# Tuning a minibinder against FliJ

The target was the flagellar protein FliJ from Pseudomonadota.

Target sequence: MASKAQLETLMDLARRETDDAAKRLGASLKQVEEEKQKHEMLVGFQQEYINKFEAAQVAGITPMAYRNFVAFIDKLDTAVKGQQEMIKHAEYRSEQEKAAWQTSERKRMSYSTLNERADAAALKLENQRDQKAMDEHAARGAFYKR

Starting binder sequence: TKRKEKKKAQAAEAGKIARKALKFIIKILSSIVDDDDDDDDDGDDSDYGDLRLKNDIYILIILLLMLLFLVFFVLSQ

Here is the predicted structure of the unmutated complex.
Amino acid sequence: MASKAQLETLMDLARRETDDAAKRLGASLKQVEEEKQKHEMLVGFQQEYINKFEAAQVAGITPMAYRNFVAFIDKLDTAVKGQQEMIKHAEYRSEQEKAAWQTSERKRMSYSTLNERADAAALKLENQRDQKAMDEHAARGAFYKR
Amino acid sequence: TKRKEKKKAQAAEAGKIARKALKFIIKILSSIVDDDDDDDDDGDDSDYGDLRLKNDIYILIILLLMLLFLVFFVLSQ
């Protein structure tokens, strides 16, 4: 059976581990949001460029301008697809950090439960001692009653 | 005249797109600078960091080329 001092040491270590895991998880979730924002900006920029291309076609464009628009739209599509992969990587990392946090949190909770049980047992014993002292005092008081 | 108003509107629209692209470039550059510290946590994540940097550089090059194209297009009008 682990001593109270050993249990308190384990609880402190588990609390630090959970805090560190929570920080890593938070950083990984921030990264996911940043990659999604990059993707949204790329898609929006691609849509604006396509709109420009369509307007240029209606107004009449040279074959050279047409090829330049198509080439840049293709490069933007490659960037959008590359950014989609970055989102997938960031999401995978965040799932790994979430699992690590869950593991550390379960460990912290188990030590916290053991400590609560130890504290409750100590309090019960103290209450039993106090009740015995009160019973002894009442017995003495009955001796002096009336 | 109509032609002058049309060219003015086209130049304003091109300037709007250029400002959006510049904001995007700044956001990507800020993202690269802010995350330099995270690479030494895990040796297996060095490949992700390399992929992210290469991807961000590709985006920057494309945006810079598009800004050059927009400037050229406006000047040729």

All structures and binding outcomes here were computed, and none was measured in an assay.

## 1. E13L/N55R/F69L

In the starting binder, E13 had no steady contact, N55 hydrogen-bonded to target Q83 and lay against M86, and F69 met target Y49, N68, F69 and F72. Predicted binding decreased. L13 grazed target K52, R55 reached G82 and M86 without the hydrogen bond, and L69 kept only F72. Either loss may have mattered.

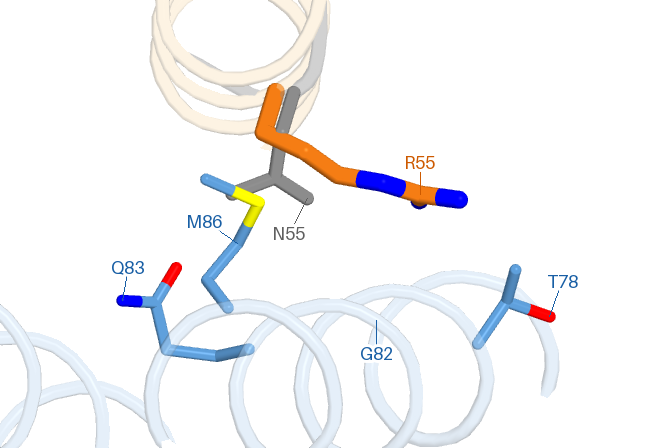
N55R beside target T78, G82, Q83 and M86, with the old side chain gray, the new one orange and target residues blue. In every panel, a dashed line is a polar contact in that particular model; only those that persist from model to model count as bonds in the text.

## 2. E13R/R52M

Binder E13 lacked a steady partner, while R52 hydrogen-bonded to target Q31. In a word, the prediction was worse. R13 formed a salt bridge with target E48, but binder K20 lost its own, suggesting a mere exchange. M52 could not replace arginine's hydrogen bond.

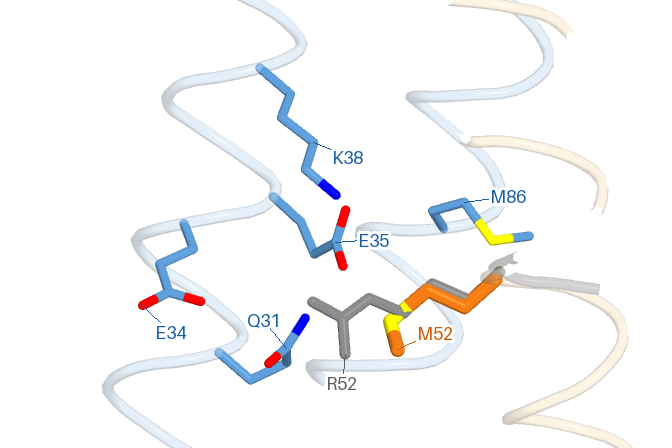
R52M near target Q31, E34, E35, K38 and M86.

## 3. S31E/L51Q/L65Y

Binder S31 hydrogen-bonded to target K38, L51 rested on M86, and L65 on F72. Modelled binding came out about equal to the incumbent's. E31 paired with target K38 but sat near the like-charged E34, effects that may have cancelled. Q51 and Y65 made only glancing contact.

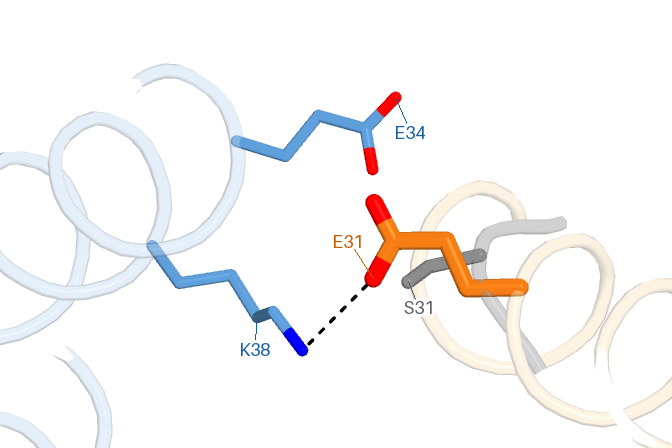
S31E beside target E34 and K38.

## 4. R52S/I59N

Binder R52 hydrogen-bonded to target Q31, and I59 packed against L42. Binding was predicted to be severely compromised. No reliable pose emerged. Serine probably lacked arginine's reach, and polar asparagine would suit a leucine neighbor poorly.

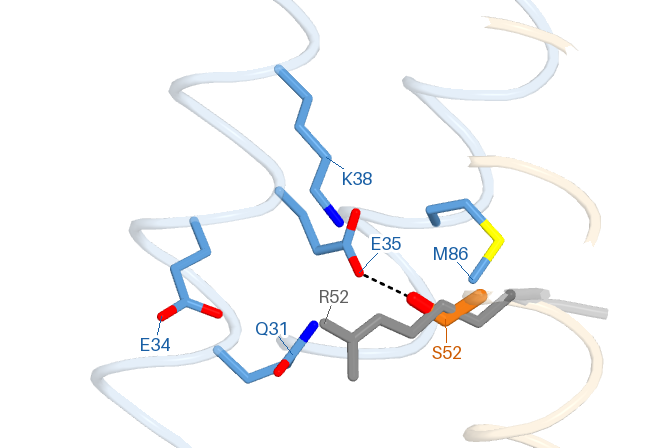
R52S with target Q31, E34, E35, K38 and M86.

## 5. D35S/F69Y

Binder loop residue D35 brushed target Q31, and F69 sat among target Y49, N68, F69 and F72. The computed reading was no real difference in affinity. S35 had no steady partner, and Y69 only skimmed target Y49, suggesting that phenylalanine's packing was dispensable.

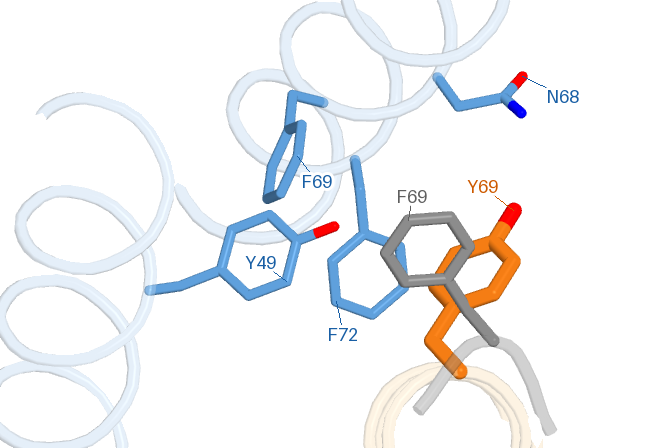
F69Y among target Y49, N68, F69 and F72.

## 6. A14M/L63K

Binder A14 had no steady contact, whereas L63 leaned on target F45. Computationally, the variant bound far less favorably than the incumbent. It could not be placed with confidence. Putting a charge into hydrophobic packing was a plausible cause, though methionine's bulk could also have interfered.

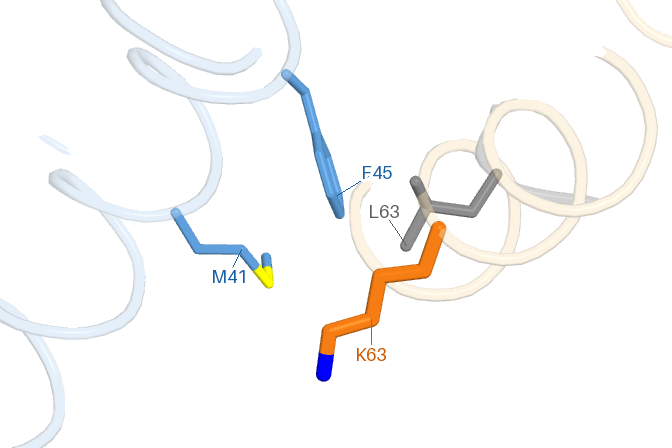
L63K near target M41 and F45.

## 7. A12K/D35E

Binder A12 had no regular partner, and D35 just reached target Q31. Predicted binding was essentially unchanged. Neither new side chain engaged the target steadily, so both positions appeared peripheral.

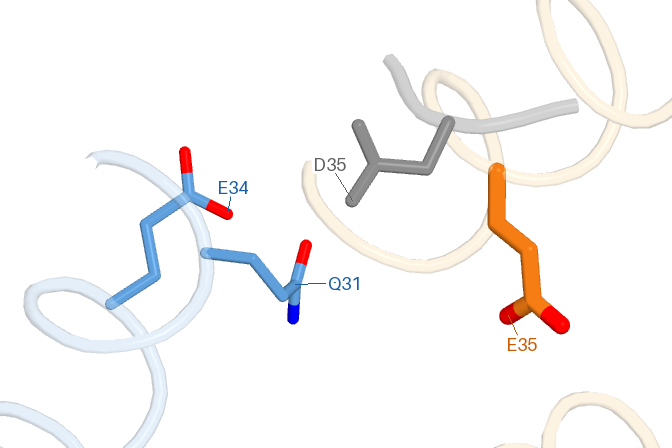
D35E near target Q31 and E34.

## 8. N55D/I59A

Binder N55 contacted target Q83 and M86, and I59 covered L42. The computed verdict was much worse. There was no trustworthy pose. Aspartate removed a hydrogen-bond donor, and alanine probably left a gap over target L42. Both variants replacing I59 had lost their pose, though each carried another mutation.

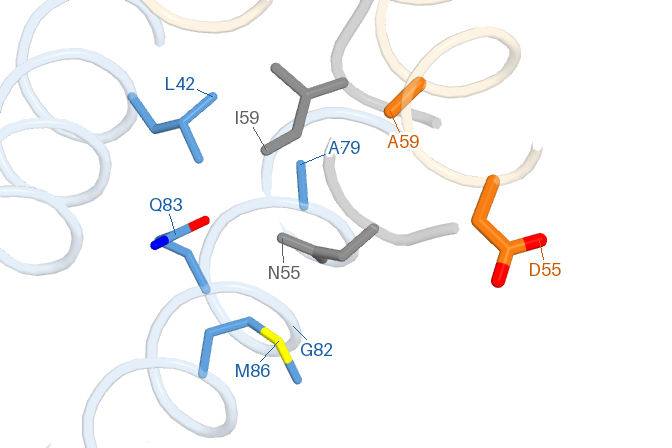
N55D/I59A laid onto the earlier design's pose, with target L42, A79, G82, Q83 and M86.

## 9. I62V/F73Y

Binder I62 lay against target K75, and F73 grazed K52. Predicted binding came out stronger, and this variant became the incumbent. V62 touched both target K75 and L76, while Y73 settled against target A56, A65 and F69. Broader packing may have helped, although neither mutation was tested alone.

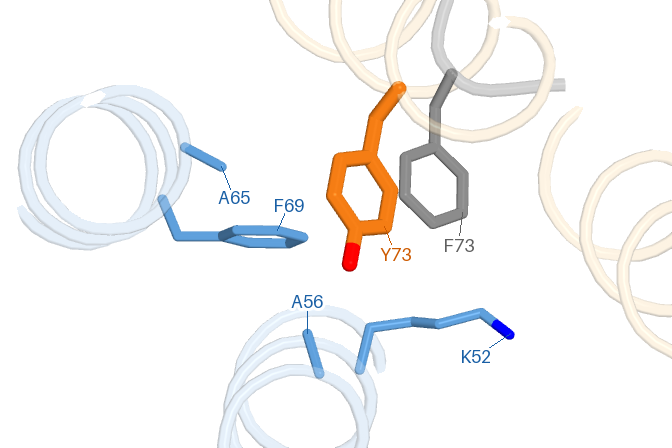
F73Y with target K52, A56, A65 and F69.

## 10. R52V/Y58T/M66W

Binder R52 contacted target Q31 and M86, Y58 covered T78 and A79, and M66 nestled among F45, Y49, F72 and L76. The model indicated that binding would be compromised. V52 retained only target M86, T58 had no steady contact, and W66 lost L76. Shortening two side chains probably sacrificed contact that tryptophan could not restore.

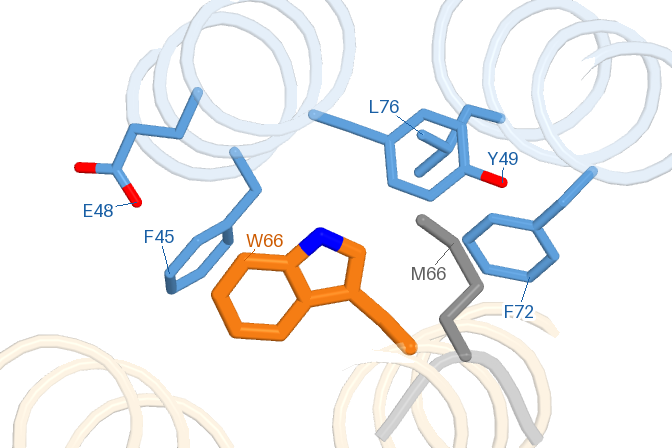
M66W among target F45, E48, Y49, F72 and L76.

## 11. D45S/L65E

Binder D45 formed a salt bridge with target R93, and L65 rested on F72. The calculation suggested no real difference in affinity. S45 disengaged, while E65 paired with target K75. One salt bridge may have offset the other, and the incumbent stayed.

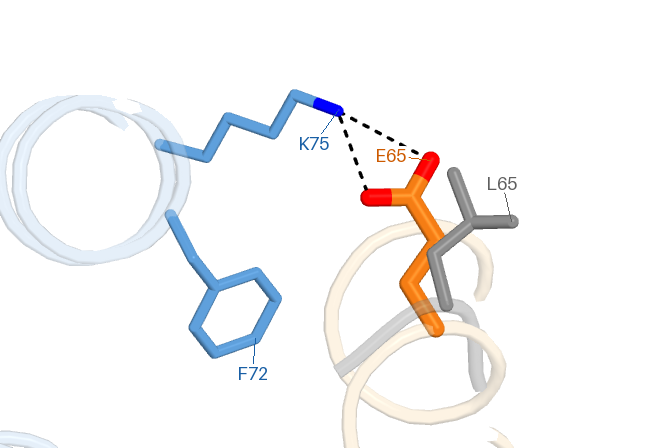
L65E beside target F72 and K75.

## 12. D56E/Y73P

Binder D56 paired with target K38, and Y73 met target A56, A65 and F69. In the model, the variant bound less favorably than the incumbent. E56 kept the salt bridge but approached the negative target E35. P73 lost its contacts, and proline may also have disturbed the helix.

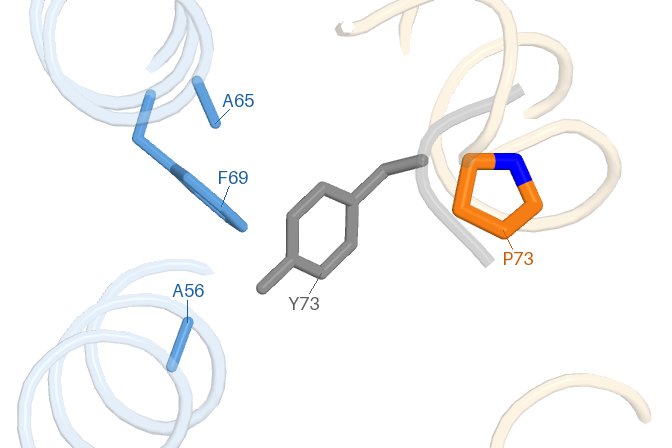
Y73P near target A56, A65 and F69.

## 13. Q10E/K20R/A21V

Binder Q10 had no steady partner, K20 formed a salt bridge with target E48, and A21 touched F45. Predicted binding increased, and all three mutations were carried forward. E10 made a hydrogen bond involving backbone with target K52, R20 kept the bridge, and V21 remained on F45. Valine's larger nonpolar surface may have suited the ring, but the credit could not be divided.

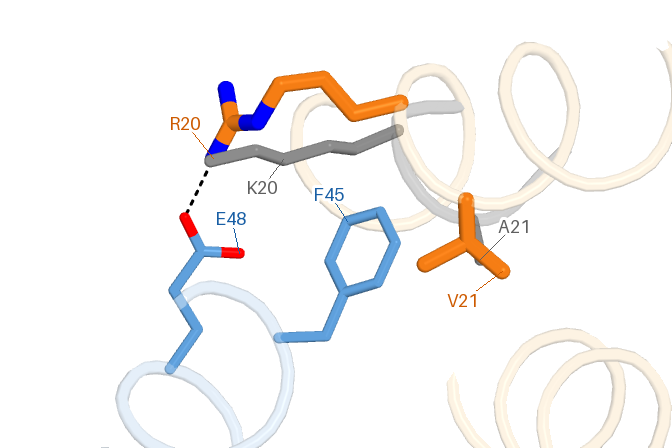
K20R/A21V beside target F45 and E48.

## 14. R20H/Y48E

Binder R20 paired with target E48, while binder Y48 lay along target H89 and R93. The one-word prediction was worse. H20, shorter and mostly uncharged, lost the bridge and merely brushed target F45. The new glutamate paired with target R93, apparently too little to repay the lost bridge and aromatic packing.

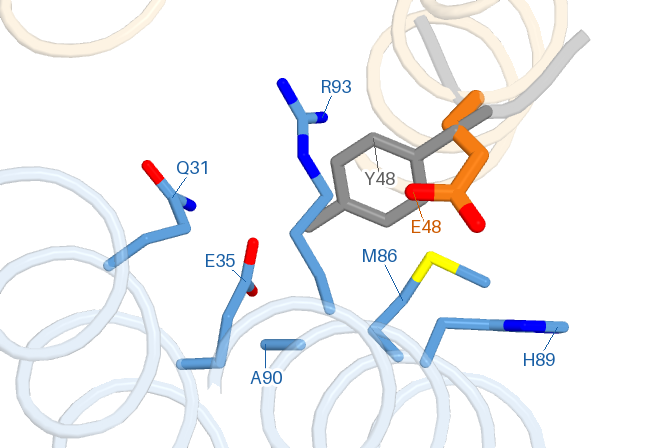
Y48E with target Q31, E35, M86, H89, A90 and R93.

## 15. L65E/F69N

Binder L65 rested on target F72, and binder F69 on target Y49 and F69. Computed binding came out stronger, making this the incumbent. E65 kept the target F72 contact and added a salt bridge to K75. N69 hydrogen-bonded to target Y49, which binder L70 now also touched. These polar pairings plausibly helped, though L65E had brought no net gain alongside D45S.

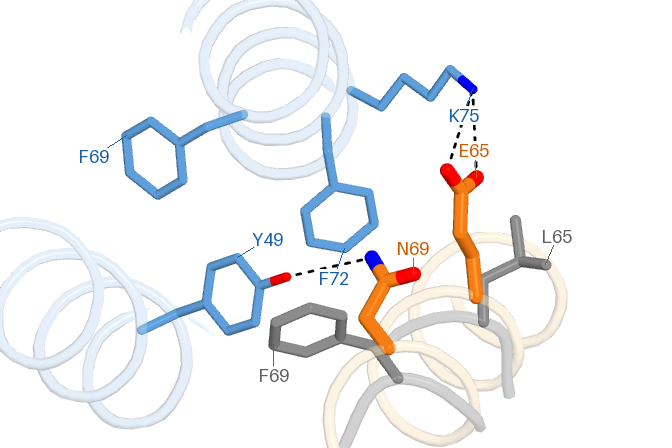
L65E/F69N with target Y49, F69, F72 and K75.

## 16. D45E/L60I

Binder D45 now only grazed target R93, and L60 had no steady contact. Binding was predicted to be largely untouched. Neither E45 nor I60 engaged the target, which probably explains why these conservative mutations mattered little.

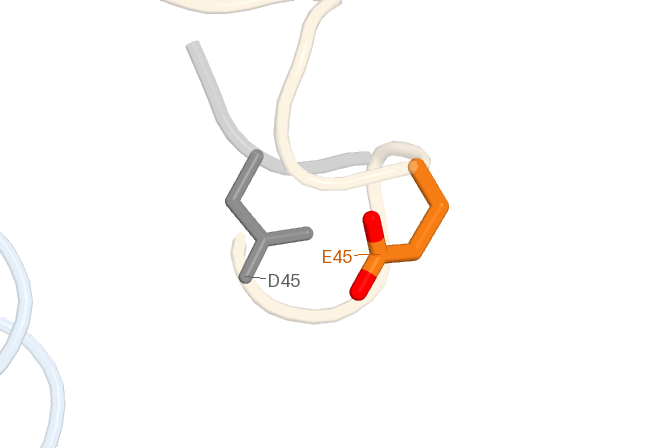
D45E, with the old binder laid onto the new pose and no target residue close enough to draw.

## 17. D45E/V74A

Binder D45 again began at the fringe of target R93, and V74 lacked a steady partner. The prediction showed no real difference in affinity. Neither replacement made lasting contact, consistent with both lying outside the main interface.

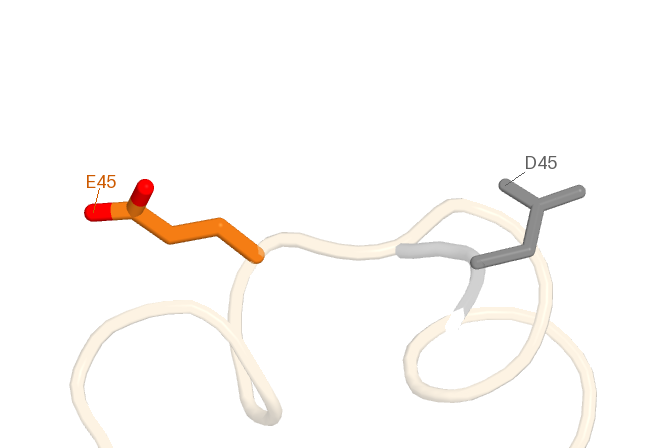
D45E in an overlay of the old binder on the new pose, with no target residue near enough to show.

## What FliJ wants from a binder

The best design was variant 15, carrying Q10E/K20R/A21V/I62V/L65E/F69N/F73Y. It was predicted to bind far better than the start, with a confidently modelled interface.

Final binder sequence: TKRKEKKKAEAAEAGKIARRVLKFIIKILSSIVDDDDDDDDDGDDSDYGDLRLKNDIYILIVLLEMLLNLVFYVLSQ

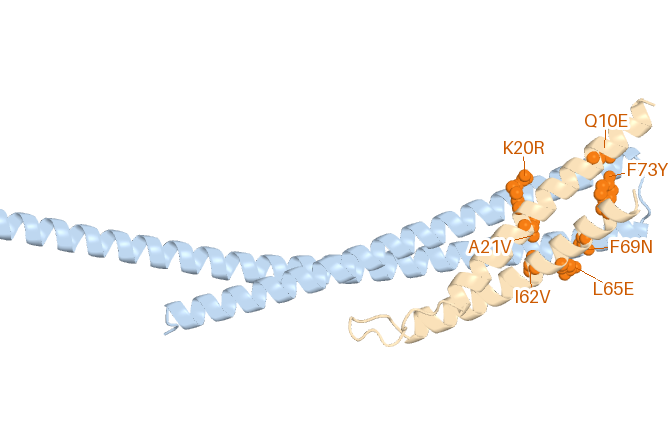
The final complex, with the target pale blue, the binder pale orange and side chains that differ from the start as orange spheres.

The predictions favored two binder helices presenting a hydrophobic core. Binder V21, F24, I59, V62, L63 and M66 covered the patch around target L42, F45, Y49, F72 and L76. Tyrosines at binder positions 48, 58 and 73 extended the packing, although the last shifted partners, ending on target K52.

Around that core, the favored design offered complementary polar groups: binder R20 to target E48, D56 to K38, E65 to K75, N55 to Q83 and N69 to Y49. Binder positions 12, 35, 45, 60 and 74 appeared tolerant.

Because mutations always came in groups, the cautions are inferences. The predictions argued most strongly against small or polar residues at binder position 59 and a charge at 63. They also disfavored variants that replaced R52 or N55, shortened R20, or removed the interface tyrosines, and a new salt bridge was no guarantee of a predicted gain.